Student: The target is a nuclear transport factor 2 family protein from Brevundimonas, and the binder is a minibinder of 87 residues.
Target sequence: MFSLSPQEVAQPPLLNAQVPSQDEVARASIQAQVDIAEIGAVLDRMHDAASRADGDTYFGQYSLAATFIGTDATERWNMVQFRAYAQPYFDQGRGWTYIPRPDRTIQLYGDWAIFDEVLDHSSYGVMRGSGALHRGTDGWKIEQYVLSFAVPNDKAREVVEVIKADPAE
Starting binder sequence: GPLTYRVDAGESLILVALLKRYPEDLERILRFFQRLAEKRRAAEEAGNEAALRRYARVPRLFAEVRSREEMLALMDRIDRELDEIER

The two are predicted to dock like this:
Amino acid sequence: MFSLSPQEVAQPPLLNAQVPSQDEVARASIQAQVDIAEIGAVLDRMHDAASRADGDTYFGQYSLAATFIGTDATERWNMVQFRAYAQPYFDQGRGWTYIPRPDRTIQLYGDWAIFDEVLDHSSYGVMRGSGALHRGTDGWKIEQYVLSFAVPNDKAREVVEVIKADPAE
Amino acid sequence: GPLTYRVDAGESLILVALLKRYPEDLERILRFFQRLAEKRRAAEEAGNEAALRRYARVPRLFAEVRSREEMLALMDRIDRELDEIER
């Protein structure tokens, strides 16, 4: 078994001494729907910007404190490192085109959200994006994006054998 | 516990654009896209590929909308079509 079980992050209960009114309950439900739409738009805008090599828009979807975690185990980058890696490609008009599949999942925890999505790439095949966003004064921003290959379970042993046999680049 | 949402990728840009442009219609816009998501889910469960392709094109119809009246009329028309076609 090669998939990781999701781990829910426990949140402290909100300290609220008062029962919300019906209007407050309705507004909270509406706000959650708006939050979900905005989170989806951040992710969609990020992928679209990458496909157009639009670095300003691309990095604008990330908070300044965000982490990008690439497919290689050595790739854990803060935004300075990630810009240094990606910007030369964007400067040449070369970006990444990941097509999100329709089944993105978002879990909302107040001003925080976690998500996962499946992506199609013409060269890399099926990928997974996952991570977290936070809502600050400037809206929702990505705090962590983890990109990984989506290896089918019945192919996992073959992939391991290929990796073990391949000399390091 | 946490609220979990399934969100169709790609349509969020249209949805957010409509919410920003027509803030007085926020609840109507949200209700429309919520219903569309429910219809898509039902079509997925039924294996109805023609309906899925039809529903996938709906958000893009709103890219050409230039007024509240056009948006509301388009939503009402699509709502009536959804009432008549799928269970």
The structures and the binding effects discussed here are all computed, with a model scoring each interface, and none has been measured. The first design makes three replacements in the binder: Tyr5 to Asn, Ser12 to Tyr and Leu26 to Lys. What did the old residues touch?

Tutor: Tyr5, on the binder's first strand, lies against the target's Ile36 and pairs backbone to backbone with its Ile106. Ser12, on helix 1, nestles against Gly40 and Ala41 of the target, and Leu26, on helix 2, covers its Ile30 and Val34. The new design scores below the baseline, so the starting sequence stays. The model finds no reliable placement for it, which leaves no new contacts to read. Swapping two greasy contacts for polar or charged side chains, and a small one for a bulky ring, plausibly hurts, but the three came together and none can be blamed alone.

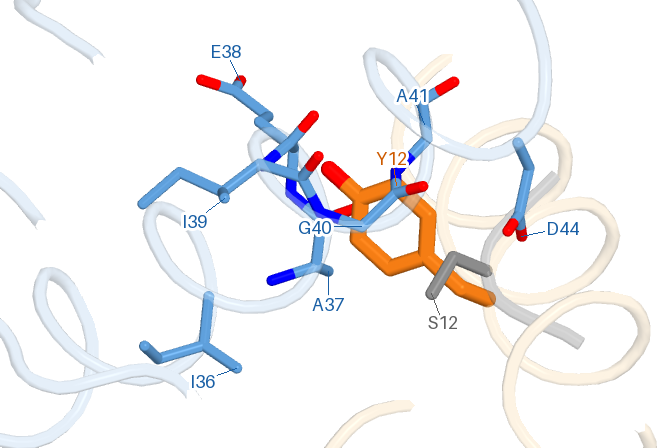
Ser12 to Tyr laid onto the earlier design's pose, with the old side chain gray, the new one orange and target residues including Gly40, Ala41 and Asp44 blue. Throughout, dashed lines are the polar contacts of just the one model drawn; the text counts only contacts that most of the models share.

Student: Next, a single replacement on helix 1, Leu13 to Thr. What was Leu13 doing?

Tutor: It rests on the target's Ala41, Asp44 and Arg45, a stretch of helix that turns from small to charged. With Thr there, the model predicts a loss, and the baseline is unchanged. Again no trustworthy pose comes out, so the contacts can't say why.

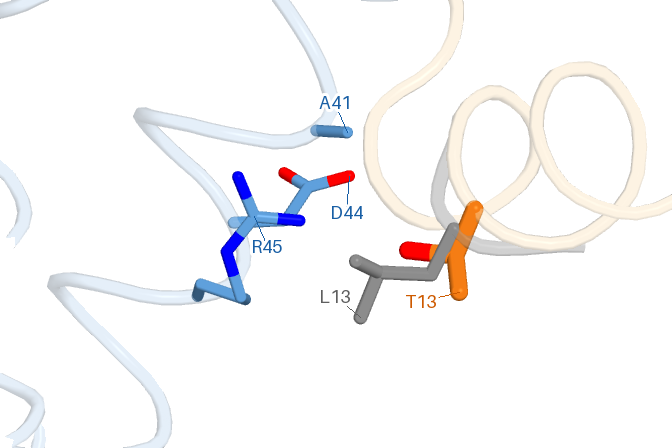
Leu13 to Thr, shown with the target's Ala41, Asp44 and Arg45.

Student: What about Leu3 to Asn, in the loop just before the first strand?

Tutor: Leu3 makes only marginal contact with the target's Ile106, Gln107 and Leu108. This design scores above the baseline and becomes the new one. Asn3 now forms a backbone-to-backbone hydrogen bond with the target's Leu108, and the binder's Tyr5 gains contact with that same Leu108. A likely reason is that a polar side chain suits this strand edge better than a greasy one with little to cover.

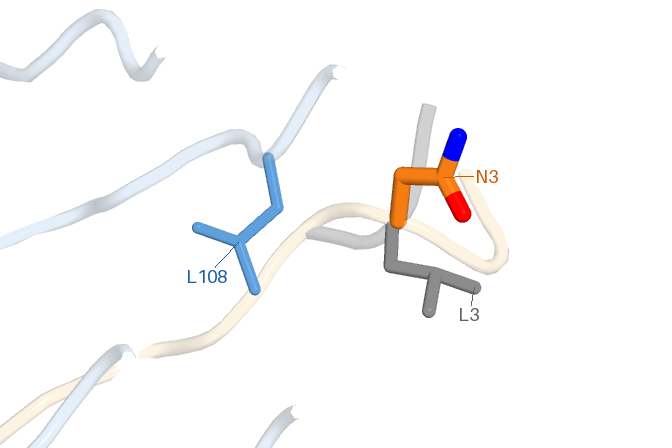
Leu3 to Asn, shown with the target's Leu108.

Student: The following design carries four replacements: Asp8 to Pro, Leu15 to Gln, Glu45 to Ala and Asp79 to Glu. Do all of those positions face the target?

Tutor: Only two do. Asp8, in the loop after the first strand, just grazes the target's Pro102, while Leu15 on helix 1 sits on its Ala37. Glu45 and Asp79, on helices 2 and 4, have no lasting contact with the target. Taken together, the four bring a large predicted gain, and all are carried forward. Yet the contacts hardly move: Pro8 still grazes Pro102, and Gln15 still lies on Ala37. They don't explain the jump, and nothing here shows which replacement matters.

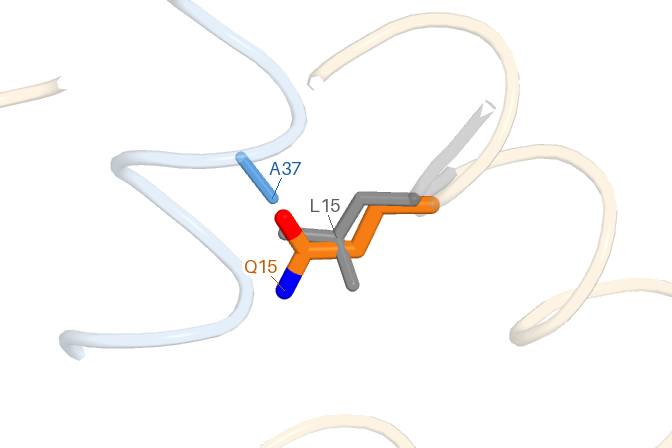
Leu15 to Gln, shown with the target's Ala37.

Student: Now Leu13 to Thr comes up again, this time on the improved baseline. Is the old residue still placed as before?

Tutor: Yes, Leu13 still touches the target's Ala41, Asp44 and Arg45. This time the replacement scores above the baseline and is kept. Thr13 holds on to Ala41 but gives up the contacts with Asp44 and Arg45. A small, partly polar side chain may be adequate beside Ala41, but that can't be the whole story, since the same swap scored lower in the starting sequence. The effect depends on the rest of the binder, in a way the contacts don't reveal.

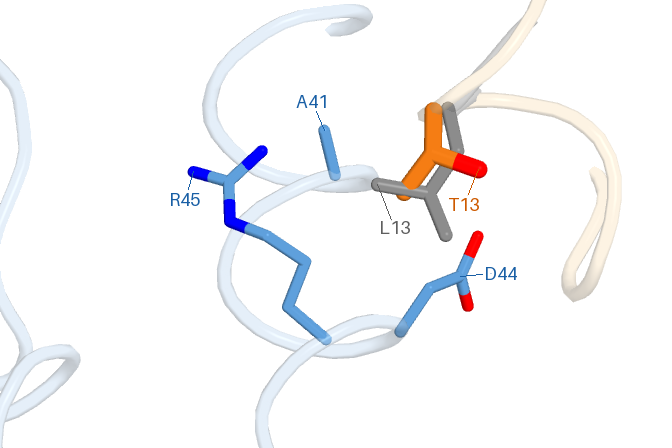
Leu13 to Thr in the later baseline, shown with the target's Ala41, Asp44 and Arg45.

Student: Three replacements follow: Gln34 to Met, Phe62 to Leu and Met75 to Ser. Where do they sit?

Tutor: Gln34 is on helix 2, at the fringe of the target's Gln33. Phe62 and Met75 are on helices 3 and 4, with no steady contact to the target. The design earns a predicted gain and becomes the baseline. Met34 now rests properly on the target's Gln33, perhaps because its longer, greasier side chain offers more surface. The other two still touch nothing on the target, and their share in the gain is unknown.

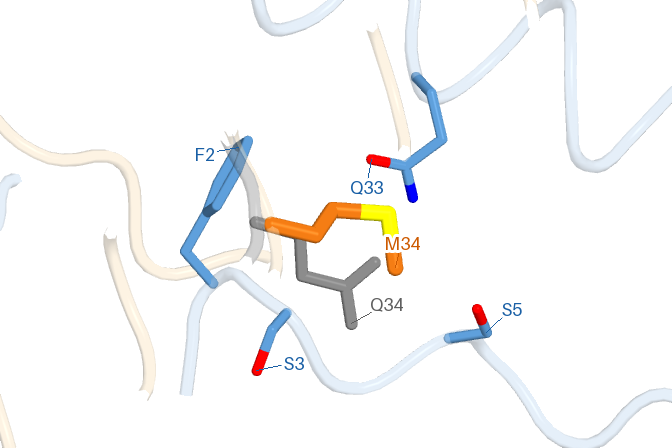
Gln34 to Met, shown with the target's Phe2, Ser3, Ser5 and Gln33.

Student: Next come Tyr55 to Arg on helix 3 and Glu86 to Met on helix 4. Does either old residue reach the target?

Tutor: Neither does, and nor do their replacements. Even so, the pair scores above the baseline and is carried forward. The one contact gained is elsewhere: the binder's Arg40, on helix 2, now lies against the target's Pro102. How changes this far from the interface would bring that about isn't clear from the contacts.

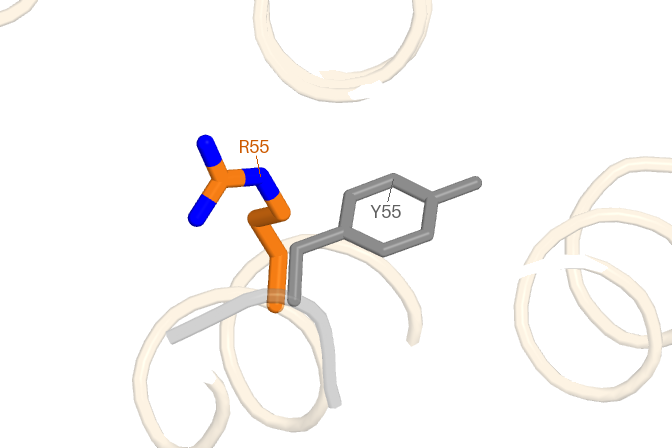
Tyr55 to Arg, at a position with no target residue close enough to be drawn.

Student: Back to the first strand, with Arg6 to Phe. What does Arg6 contribute?

Tutor: Arg6 lies against the target's Asp103 and forms a salt bridge with it. Replacing it sends the score far below the baseline, which therefore stands. Phe6 makes only slight contact with the target's Arg104 and Thr105, and the salt bridges from the binder's Arg40 and Arg41 to Asp103 vanish too. The probable reason is charge: Phe has none to offer Asp103.

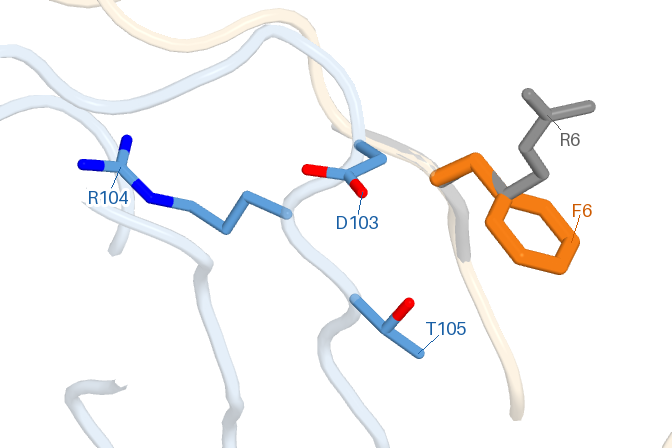
Arg6 to Phe, shown with the target's Asp103, Arg104 and Thr105.

Student: Suppose the loop residue Pro8 becomes Arg. Could a longer side chain find more to hold?

Tutor: Pro8 itself does little, brushing the target's Asp103 and Arg104. Arg8 does find a partner in the target's Pro102, and the binder's Met34 again rests on Gln33. Still, the design suffers a large predicted loss and is not kept. Arg6 no longer lies against Asp103, Arg40 comes away from Pro102, and the backbone hydrogen bond from Glu11 to Asp44 is gone. It seems that the bulky, charged newcomer costs more in neighboring contacts than it brings.

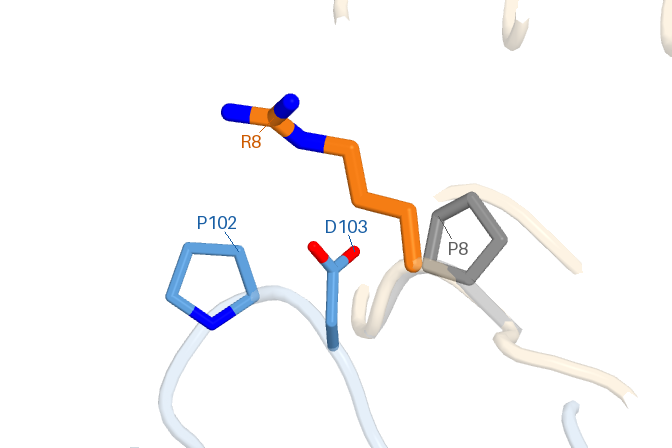
Pro8 to Arg, shown with the target's Pro102 and Asp103.

Student: And Val7 to Gln, in the middle of that strand?

Tutor: Val7 touches the target's Ile36, Arg104 and Ile106, and its backbone pairs with that of Arg104. With Gln in its place, the score drops far below the baseline, which remains as it was. The model no longer settles on a dependable pose. A polar amide is probably a poor substitute for Val between two Ile side chains.

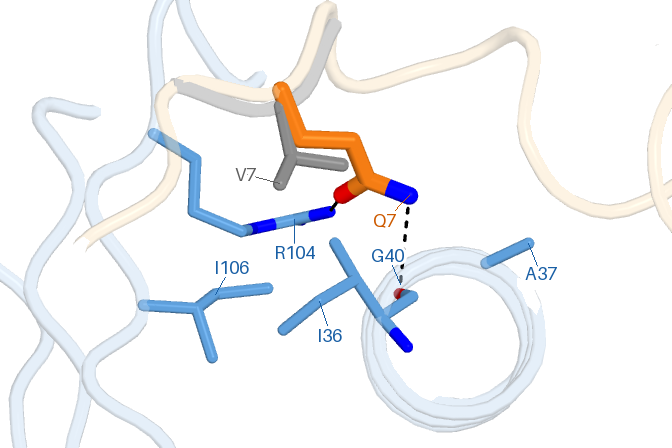
Val7 to Gln, shown with the target's Ile36, Ala37, Gly40, Arg104 and Ile106.

Student: Moving to helix 2, the replacement is Leu30 to Glu. What lies opposite?

Tutor: The binder's Leu30 covers the target's Ile30 and Gln33. Glu there brings a large predicted loss, so Leu30 stays. No credible placement emerges for the variant. The likely trouble is a negative charge set against greasy Ile30.

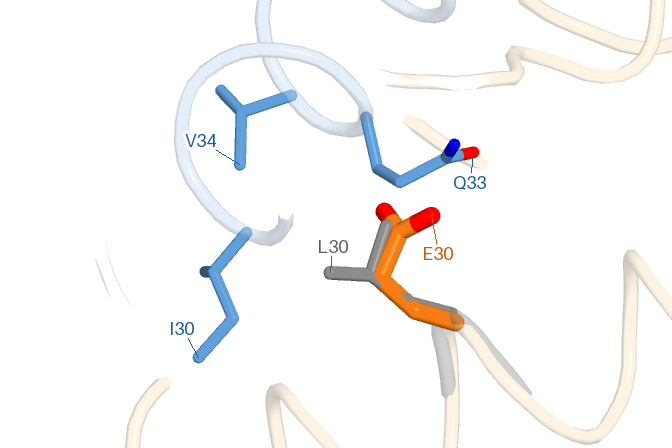
Leu30 to Glu laid onto the earlier design's pose, shown with the target's Ile30, Gln33 and Val34.

Student: One turn earlier on the same helix, Glu27 is replaced by Lys. Is Glu27 paired with a charge on the target?

Tutor: No such pairing is predicted; Glu27 simply rests along the target's Ile30. Reversing its charge nonetheless puts the design far below the baseline, and Glu27 is retained. The interface can't be modelled with confidence, and because Ile30 is uncharged, the known contact doesn't explain so large a drop.

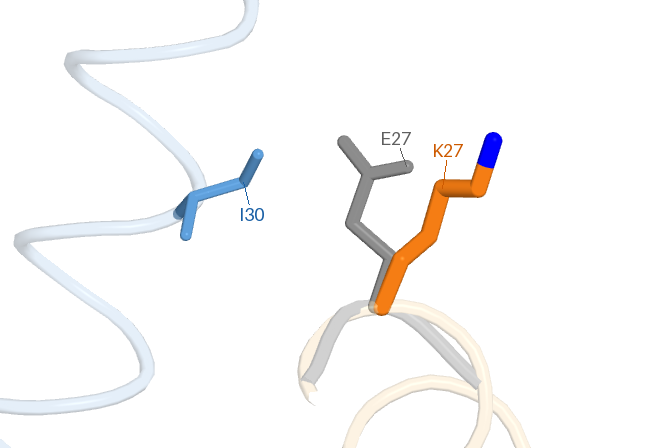
Glu27 to Lys laid onto the earlier design's pose, shown with the target's Ile30.

Student: Then four loop replacements at once: Pro2 to Ala, Asn3 to Leu, Pro8 to Arg and Ala9 to Ser. Which of the old residues matter at the interface?

Tutor: Asn3 does most, bonding to the target's Leu108 through its backbone and also from its side chain to the Leu108 backbone. Ala9 sits on Pro100, Pro8 brushes Asp103 and Arg104, and Pro2 has no steady contact. Together the replacements score far below the baseline, and none is adopted. The pose is too uncertain to read. Leu3 can't make the side-chain hydrogen bond that Asn3 made, and Arg8 was costly by itself, but the shares of the four can't be separated.

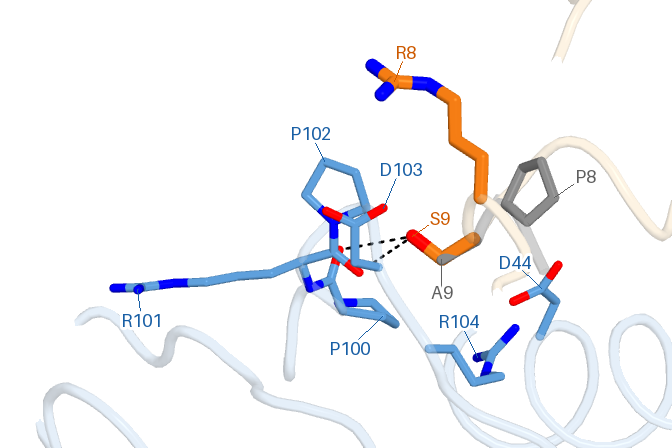
Pro8 to Arg and Ala9 to Ser, shown with target residues Asp44 and Pro100 to Arg104.

Student: Arg6 is changed once more, now to Asp. What would that do opposite Asp103?

Tutor: It removes the salt bridge and sets a negative charge where the target already has one. The predicted loss is large, and Arg6 stays in the baseline. No firm pose is found, but repulsion between like charges is a reasonable inference.

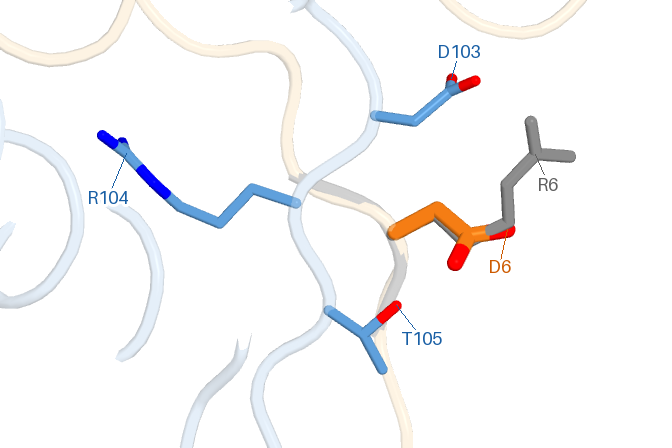
Arg6 to Asp, shown with the target's Asp103, Arg104 and Thr105.

Student: And Tyr5 to Arg, next door?

Tutor: In the current baseline, Tyr5 covers the target's Ala32, Ile36 and Leu108, and its backbone pairs with Ile106. Arg5 scores far below that baseline and is rejected, again without a reliable pose. A charged side chain most likely fits badly among these greasy neighbors.

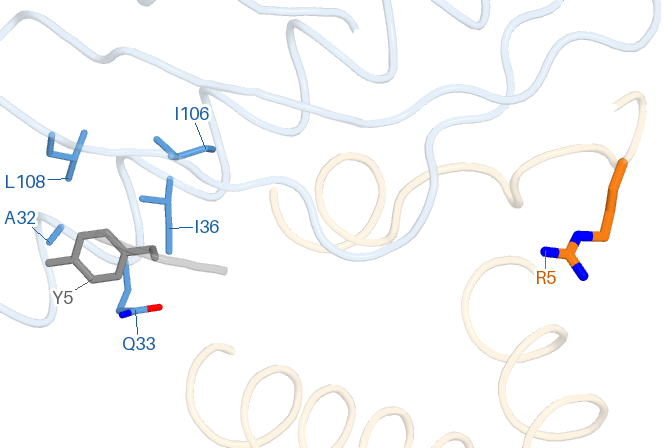
Tyr5 to Arg laid onto the earlier design's pose, shown with the target's Ala32, Gln33, Ile36, Ile106 and Leu108.

Student: So which design is the best overall?

Tutor: It is the one completed by Tyr55 to Arg and Glu86 to Met, which also holds every replacement kept before them. It scores far above the starting design, and its interface is modelled with confidence.
Final binder sequence: GPNTYRVPAGESTIQVALLKRYPEDLERILRFFMRLAEKRRAAEAAGNEAALRRRARVPRLLAEVRSREEMLALSDRIERELDEIMR

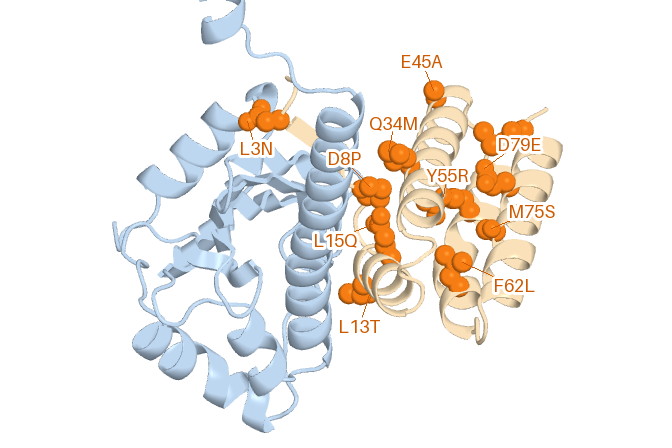
The whole final complex, with the target pale blue, the binder pale orange and the side chains that differ from the start as orange spheres.

Student: What, then, does this target want from a binder?

Tutor: The predictions favor a first strand that pairs with the target's strand around Arg104 to Leu108 and alternates its side chains. Positions 5 and 7 need greasy or aromatic ones, Tyr and Val, against Ile36 and its neighbors; Arg at 5 and Gln at 7 each cost a great deal. Position 6 needs a positive charge for Asp103, which Arg40 and Arg41 also engage, and neither Phe nor Asp can supply it.

In the loops, Asn suits position 3, beside Leu108. Position 8 is best without Arg, while the benefit of Pro there is less certain, as it arrived with other replacements. On helix 1, a small Ser fits at 12 by Gly40 and Ala41, though Tyr was tried there only in company. Thr at 13 helps in the later background but not in the original one.

On helix 2, keep Leu30 over the target's Ile30 and avoid a negative charge there. Keep Glu27 as well, even though its contacts don't show why Lys fares so badly. Finally, replacements away from the interface accompanied several predicted gains, but their own contribution remains untested.